The target is a bacterial HTH hxlR-type domain-containing protein.

Target sequence: MPRSLDDAVIPLGTPRPDPTCSIAATLEAVGDRWTLLILRDLFRGVRRFEALHRDLGIARNLLTNRLHRLADLGMVHRVPYHDRPVRHEYRLTTKGADLSPALVALMHWGDRWYATDGPPTLLVHDACGTPLDQAVSCPSCDESVTPHHIRSRPGPGRSTEKSGR

Starting antibody Fv, with each chain numbered sequentially: VH: EVQLVESGGGLVQPGGSLRLSCAASGFTFRLYDMHWVRQAPGKGLEWVAEFNPLLNDGYYADSVKGRFTISADTSKNTAYLQMNSLRAEDTAVYYCAREPDPRKTPDNVGYLAYWGQGTLVTVSS VL: DIQMTQSPSSLSASVGDRVTITCRASQSISSYLAWYQQKPGKAPKLLIYSASSLESGVPSRFSGSRSGTDFTLTISSLQPEDFATYYCQQYDSLPFTFGQGTKVEIK

This is the structural model for those sequences.
Amino acid sequence: MPRSLDDAVIPLGTPRPDPTCSIAATLEAVGDRWTLLILRDLFRGVRRFEALHRDLGIARNLLTNRLHRLADLGMVHRVPYHDRPVRHEYRLTTKGADLSPALVALMHWGDRWYATDGPPTLLVHDACGTPLDQAVSCPSCDESVTPHHIRSRPGPGRSTEKSGR
Amino acid sequence: EVQLVESGGGLVQPGGSLRLSCAASGFTFRLYDMHWVRQAPGKGLEWVAEFNPLLNDGYYADSVKGRFTISADTSKNTAYLQMNSLRAEDTAVYYCAREPDPRKTPDNVGYLAYWGQGTLVTVSS
Amino acid sequence: DIQMTQSPSSLSASVGDRVTITCRASQSISSYLAWYQQKPGKAPKLLIYSASSLESGVPSRFSGSRSGTDFTLTISSLQPEDFATYYCQQYDSLPFTFGQGTKVEIK
Repeated sequence: MPRSLDDAVIPLGTPRPDPTCSIAATLEAVGDRWTLLILRDLFRGVRRFEALHRDLGIARNLLTNRLHRLADLGMVHRVPYHDRPVRHEYRLTTKGADLSPALVALMHWGDRWYATDGPPTLLVHDACGTPLDQAVSCPSCDESVTPHHIRSRPGPGRSTEKSGR
Repeated sequence: EVQLVESGGGLVQPGGSLRLSCAASGFTFRLYDMHWVRQAPGKGLEWVAEFNPLLNDGYYADSVKGRFTISADTSKNTAYLQMNSLRAEDTAVYYCAREPDPRKTPDNVGYLAYWGQGTLVTVSS
Repeated sequence: DIQMTQSPSSLSASVGDRVTITCRASQSISSYLAWYQQKPGKAPKLLIYSASSLESGVPSRFSGSRSGTDFTLTISSLQPEDFATYYCQQYDSLPFTFGQGTKVEIK
């Protein structure tokens, strides 16, 4: 199975069971330009097909394809809001919503490196209005961890003897 | 082991209110959509509502919309069904149910793999 | 709403019989259909998902199939523990909807 992620836009696919790289499995699900932007719009409450099409400027057939794939992956549910003709809006499932921290991290990185006049959108805590921040933390040390202090080791999903693959 | 335990059913008069609880264990509650399904005595199954605990977002069948509200307390792994303006036709056993593990079938989620034992709600004068 | 029309509403059968239950969707639901078994006083139990995939622990005498918007649950050789009510459910779109049920009784 071809696994090159560096040569082309990766078509949306079904993640393989028991992947050797969780990021690669995520990219097979959402690793094209449009899918993360569709998810961003769904988080903002832009849920109807025509509103998504208008906001993103994405071709209709491509938008249809991506939304069907998200539904197949269990990341959204279809909800009819018209009967004749049938028209759908799309609502995030818990699986789809669980991607929110990754989208926030991407937005903050984009703000930092590409928003020369400051962030075009601020994400705030609804209770107190404070702009949000993110950090990778160690639960034992109760402190933020910078990238040079992160290392990896094999996890329980790596063992072929335990997984049976 | 996944477990779902409903409670809070009972006898209530028409126009009254009742709150059902669904206590969950054996899984990370905030990562799963939760459902309520009811069954009137001697009748079939009727889907009532779905709740997304991450978004605090519920979707309701037309028969209960505006009268029933789902909420959750993720710190207690418990979902609630607040039922207001109860009618005789709301008499049923109420089940809470959870969708399957998403890693089991990556292309197909939305069916109800885990069910509680049910709690009976009787709306009668 | 997607209506699920289940037939028959009841049937009588003997142990060893081949039993077929049909469910028709009012519009395309792809393969997003599940089958449940319910015994008196008990919660429903999942048998089949994705129209034809057998849930873990469910005996192989149960099978599901799809032809367009018509879905079939088959019990190849009915056993005493299979006398129950069976429901189909679509999960293509909200609101999710069930068929009205099929009661399988001892002849």

All structures and outcomes here are computed predictions, not measurements.

VH N52, in CDR-H2, hydrogen-bonds to target T94 and the backbone of L92 and T93. Is the swap N52Y predicted to strengthen or weaken the complex?

Result: It weakens it greatly. No reliable binding pose emerges. A bulky ring probably cannot fit where the small amide reaches the target's backbone.

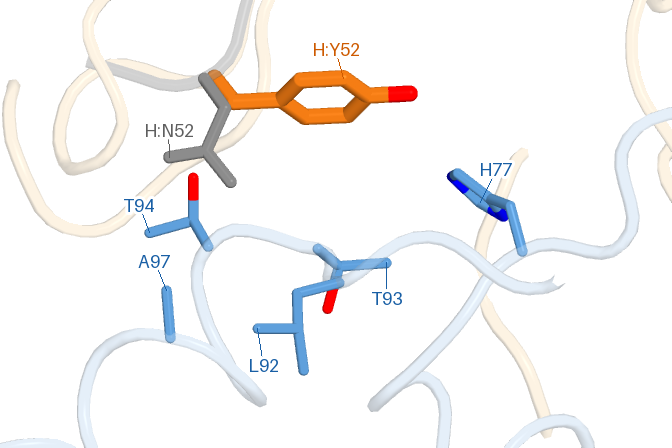
VH N52Y near target L92, T93 and T94, with the old side chain gray, the new one orange and target residues blue. Dashes in these pictures mark polar contacts in a single prediction; only those that persist from model to model count as bonds in the text.

VH Y32, in CDR-H1, only grazes target T94. If we introduce Y32H, should we expect the binder to improve?

Result: Yes, improvement is expected, and this becomes the parent sequence for the next step. Histidine also just grazes T94, and VH P102 loses its packing on target K95, so the contacts do not explain the gain.

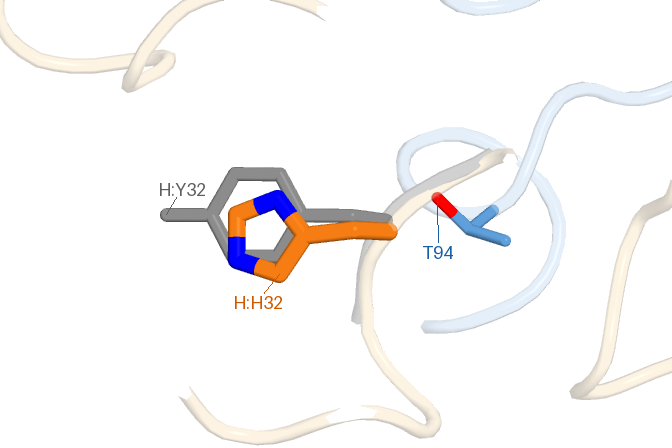
VH Y32H near target T94.

VH G110, in CDR-H3, has no lasting target contact. Does G110E reduce the predicted hold on the target?

Result: Yes, the modelled hold is reduced. Glutamate merely brushes target T93, while VH Y59 stops packing on target R91. In this setting, the added charge may lack a partner.

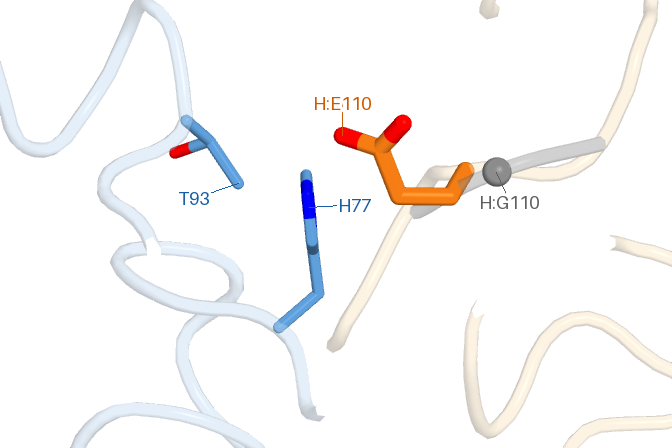
VH G110E near target H77 and T93.

VH H32 grazes target T94, VH G110 makes no steady contact, and VL S93, in CDR-L3, rests against target R78. Do VH H32Y/G110E and VL S93T strengthen or weaken the modelled complex?

Result: They weaken it. Y32 still grazes T94, but E110 hydrogen-bonds to target H77, VL T93 packs on target P80, and VH N108 gains contact with target G74. Undoing the helpful histidine swap may outweigh these additions.

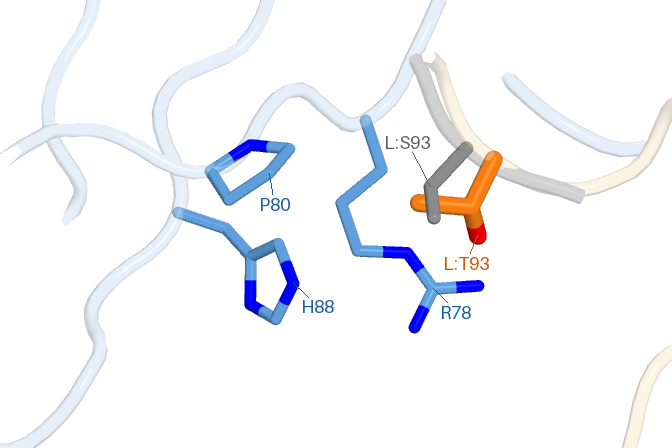
VL S93T near target R78 and P80.

VH N52 bonds to the target's backbone, VH E99 in CDR-H3 brushes target H77, and VL D92 forms a salt bridge with target R78. Should we expect improvement from VH N52E/E99N and VL D92Q?

Result: No, expect a steep decline, with no dependable pose. Glutamate cannot donate hydrogen bonds as asparagine does, and glutamine lacks the charge for a salt bridge. Either loss could contribute.

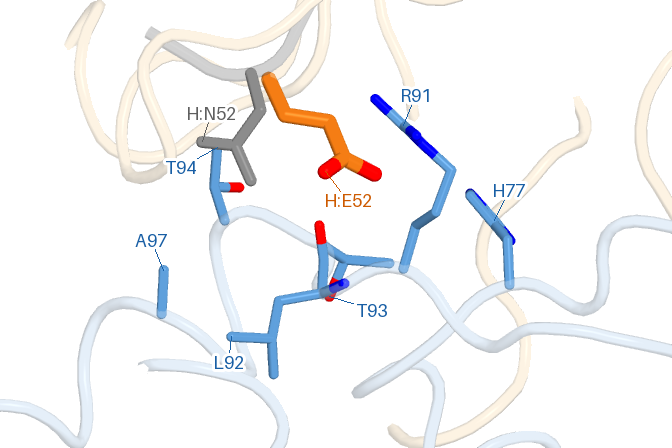
VH N52E laid onto the earlier design's pose, near target L92, T93 and T94.

In CDR-H2, VH L54 lies against target T94, A97 and D98, and VH L55 against target L92 and A97. VL L94 packs on target H77 and V79 and pairs backbones with R78. Do VH L54P/L55Y and VL L94Y loosen the predicted hold?

Result: Yes, the computed hold is much reduced. P54 shifts toward target T93, Y55 bonds to the target L92 backbone, and Y94 bonds to H77. But the R78 backbone pairing disappears, as do VH D33's packing on target T93 and T94 and its bond to the T94 backbone. The new shapes probably unseat the loops.

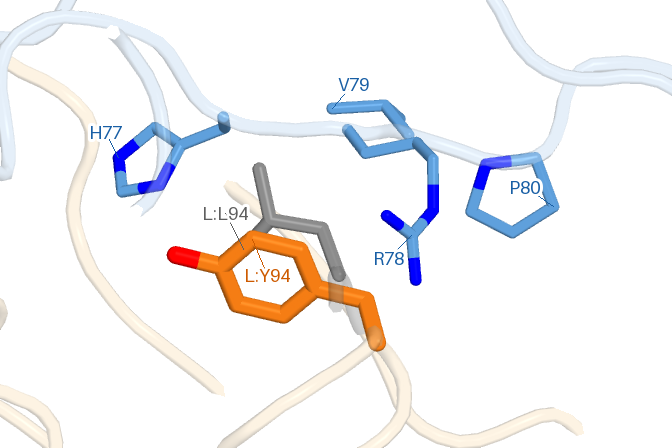
VL L94Y near target H77, R78 and V79.

VH L31 lightly touches target T94 and D98, VH D107 skims target D72, L73 and G74, and VL F96 brushes target H77. Are VH L31S/D107E and VL F96L predicted to strengthen or weaken the complex?

Result: They weaken it. E107 skims the same residues, but S31 no longer reaches D98 and L96 loses H77. Shrinking these hydrophobic side chains may remove useful support.

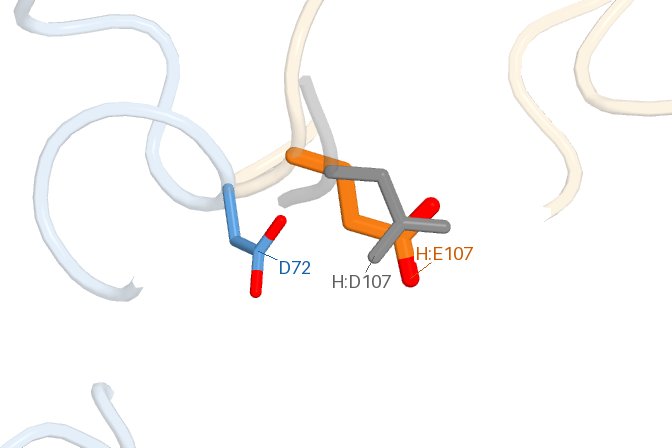
VH D107E near target D72.

VH R30 forms a salt bridge with target D98. In CDR-H3, N108 packs and pairs backbones with target D72, while V109 has no steady contact. Should we expect VH R30N/N108S/V109G to improve the binder?

Result: No, expect a large decline. The complex cannot be placed with confidence. Losing the charge pair and making the loop floppier are both possible causes.

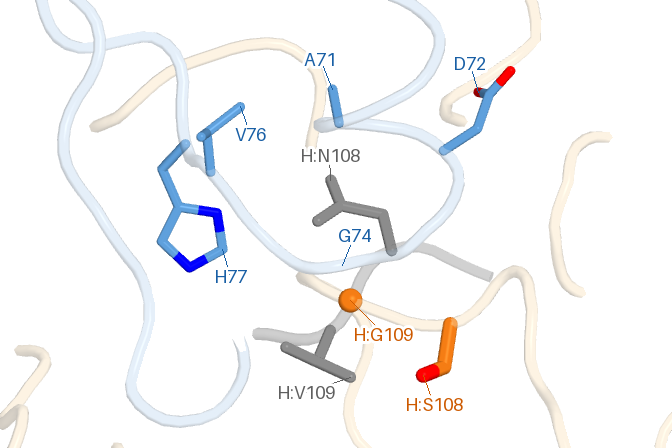
VH N108S/V109G near target A71, D72 and G74.

VH P100, in CDR-H3, makes no steady contact, VH D107 skims target D72 through G74, and VL S93 rests against target R78. Do VH P100G/D107E and VL S93T reduce the predicted hold?

Result: No, the modelled hold becomes firmer, and this is the new parent sequence. G100 makes no steady contact and E107 still skims, while VL T93 packs on target P80 and VH P106 gains target T14. Removing proline may let the loop settle differently, though this step cannot separate the swaps.

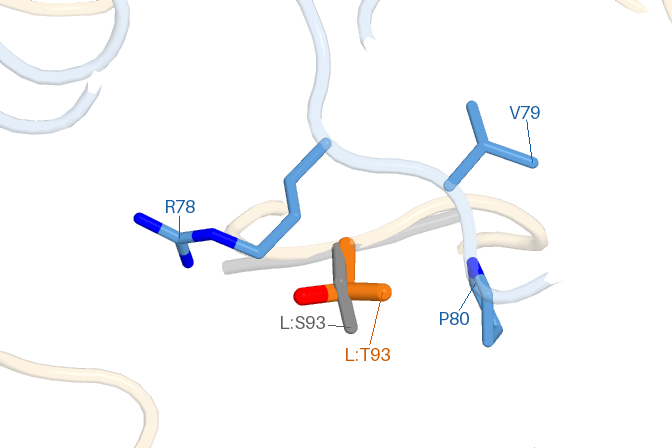
VL S93T near target R78, V79 and P80.

VH N52 bonds to the backbone of target L92 and T93, while VH N108 and VL L94 pair backbones with target D72 and R78, respectively. Do VH N52G/N108R and VL L94F strengthen or weaken the computed complex?

Result: They weaken it. R108 adds a salt bridge to D72 and a bond to the target A71 backbone. However, G52 loses the asparagine's bonds, F94 loses the backbone pairing, and VL D92 loses its bridge to R78. The lost anchors probably matter more than the additions.

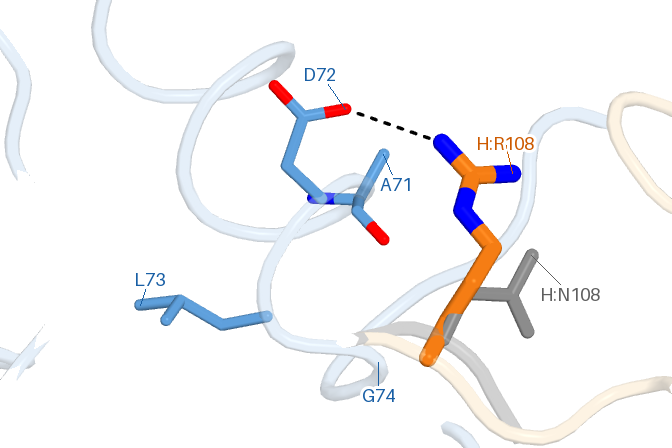
VH N108R near target A71 and D72.

VH E107 only skims target D72, L73 and G74. If we introduce E107D, should we expect improvement?

Result: No, expect a decline. Aspartate packs on L73 and forms a salt bridge with target K95, and VH V109 gains contacts. Yet VH P106 leaves target T14, and D72 loses its backbone bond to VH N108 and its packing with VL Y32. The shorter side chain seems to pull the loop out of position, so glutamate is favored in this background.

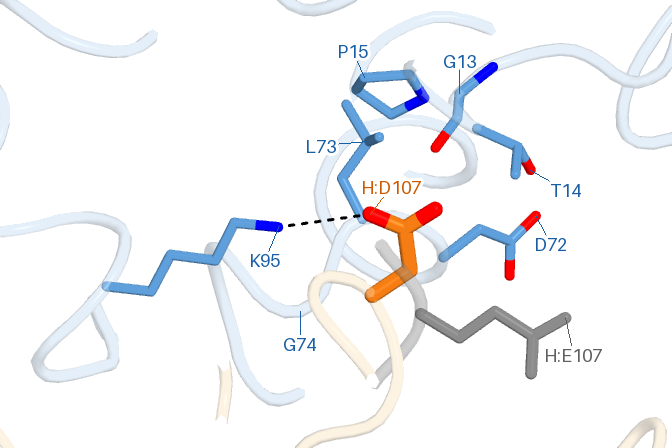
VH E107D near target D72, L73 and K95.

VH H32 grazes target T94, VH E99 brushes target H77, and VH V109 has no lasting contact. Does VH H32Y/E99M/V109T reduce the predicted hold?

Result: No, the modelled hold is about the same, and the parent sequence stays. Y32 grazes T94, and neither M99 nor T109 engages the target steadily. The swaps could be individually neutral or could offset one another.

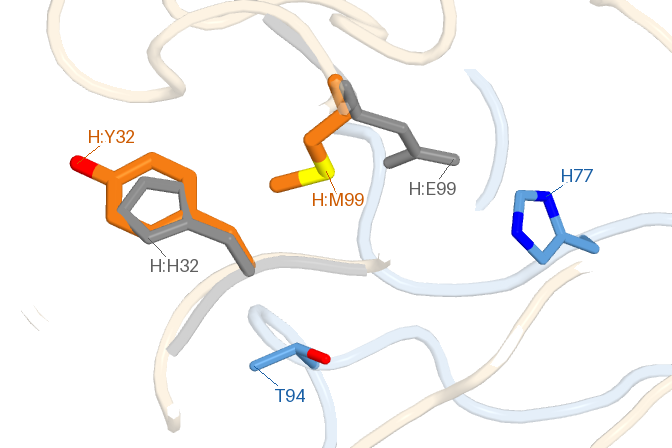
VH H32Y/E99M near target H77 and T94.

VH P53, in CDR-H2, packs on target T94, VH P106 on target T14, and VL T93 on target P80. Are VH P53Q/P106F and VL T93A predicted to strengthen or weaken the complex?

Result: They weaken it severely, leaving no trustworthy pose. Prolines restrain the backbone, so replacing them may disturb both heavy-chain loops, while alanine offers P80 less surface.

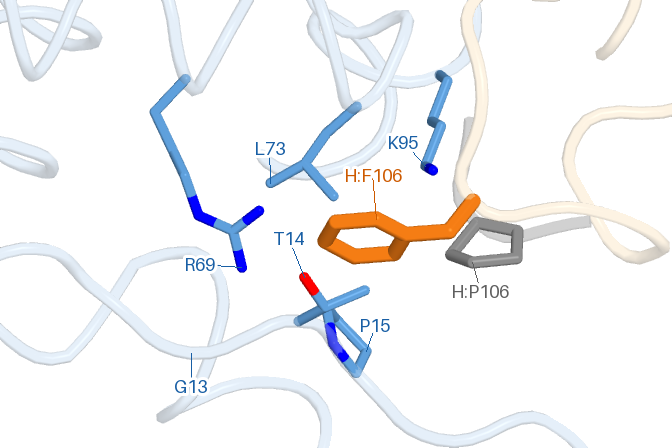
VH P106F laid onto the earlier design's pose, near target T14, P15 and K95.

VH E99 brushes target H77, while VH V109 and G110 make no steady contact. Should we expect VH E99M/V109T/G110E to improve the binder?

Result: Yes, improvement is expected, and all three swaps enter the parent sequence. E110 packs on H77, while M99 and T109 have no steady contact. G110E hurt on its own earlier, when E99 was present. Removing that nearby negative charge may make the new glutamate acceptable, though other residues have changed too.

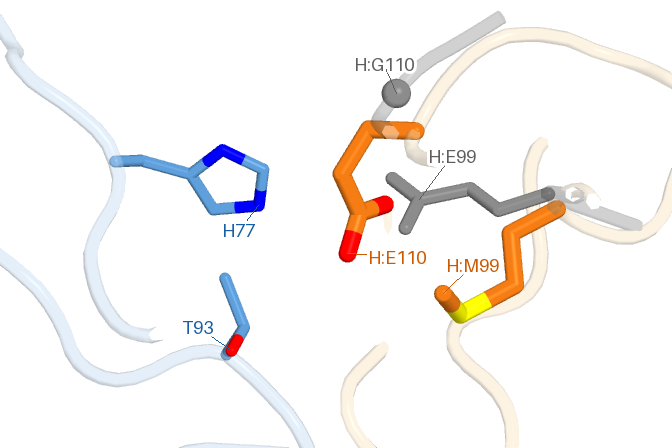
VH G110E/E99M near target H77 and T93.

VH D57, in CDR-H2, forms a salt bridge with target R91. VL S30, in CDR-L1, has no lasting contact, and VL F96 brushes target H77. Do VH D57E and VL S30T/F96T loosen the predicted hold?

Result: Yes, the computed hold is reduced. E57 bridges to both target R47 and R91, but neither threonine engages the target steadily. As in the earlier decline involving F96L, losing the aromatic ring may be the cost, though it is never tested alone.

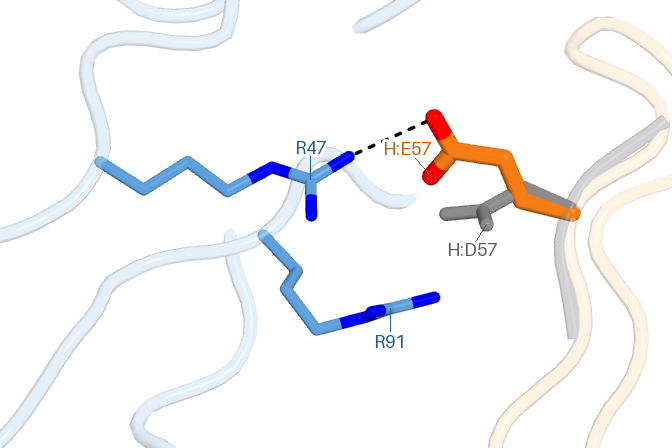
VH D57E near target R47 and R91.

VL L94 packs on target H77 and V79 and pairs backbones with R78. Does L94Q strengthen or weaken the modelled complex?

Result: It weakens it drastically, and no credible pose remains. Polar glutamine is probably a poor match for a spot where leucine covers a valine and a histidine ring.

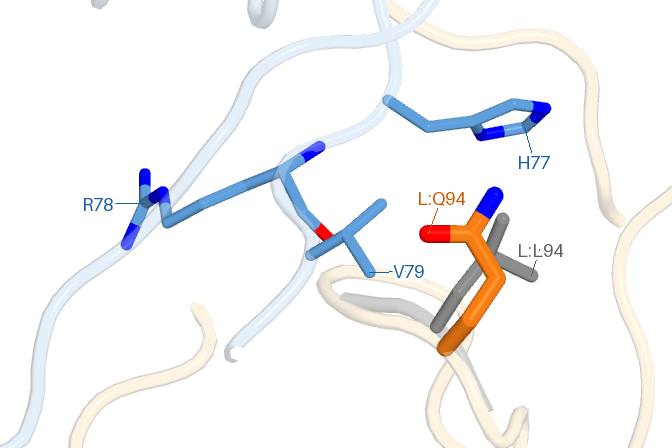
VL L94Q laid onto the earlier design's pose, near target H77, R78 and V79.

VH D57 still forms its salt bridge with target R91. If we introduce D57P, should we expect improvement?

Result: No, expect a sharp decline. Proline makes no steady contact. VH L31 also loses target D98, and VH D33 and N52 lose contacts with target T93. Removing the charge and constraining the backbone probably shift the surrounding interface.

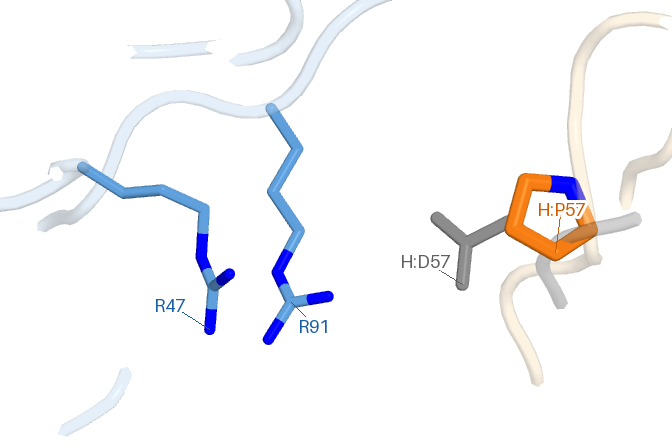
VH D57P near target R47 and R91.

The best design overall carries VH Y32H/E99M/P100G/D107E/V109T/G110E and VL S93T. It is predicted to be far better than the start, with a confidently modelled interface.

Final sequence: VH: EVQLVESGGGLVQPGGSLRLSCAASGFTFRLHDMHWVRQAPGKGLEWVAEFNPLLNDGYYADSVKGRFTISADTSKNTAYLQMNSLRAEDTAVYYCARMGDPRKTPENTEYLAYWGQGTLVTVSS VL: DIQMTQSPSSLSASVGDRVTITCRASQSISSYLAWYQQKPGKAPKLLIYSASSLESGVPSRFSGSRSGTDFTLTISSLQPEDFATYYCQQYDTLPFTFGQGTKVEIK

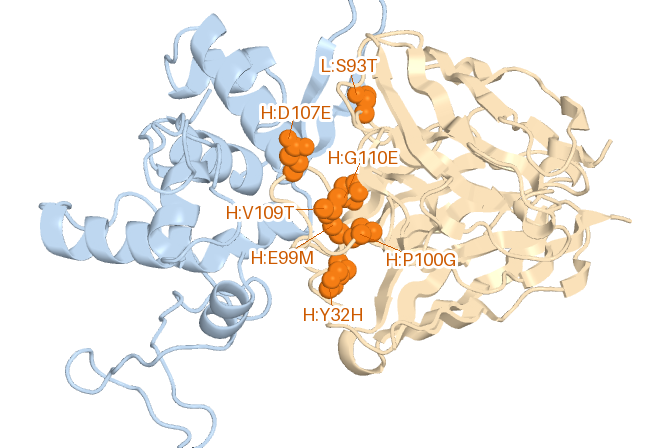
The whole final complex, with the target pale blue, the binder pale orange and side chains that differ from the start as orange spheres.

Against this target, the predictions favor small polar side chains at VH N52 and D33, bonding to the backbone of target L92 through T94, with leucines at VH 54 and 55 covering target A97. They favor acids at VH 57 and VL 92, facing target R91 and R78. On the strand from target H77 to P80, they favor leucine at VL 94 with its backbone pairing intact, alongside VH E50 and VL T93. Target D72 is held by VL Y32 and the backbone of VH N108.

The predicted gains come from the margins: histidine at VH 32, glutamate at VH 107, and combined CDR-H3 swaps, with E110 favored only in a set that also removes E99. The predictions argue against tyrosine at VH 52, proline at VH 57 and glutamine at VL 94, and less conclusively against aromatics at VL 94 or shrinking VL F96. They also disfavor gaining a salt bridge at the expense of established backbone hydrogen bonds.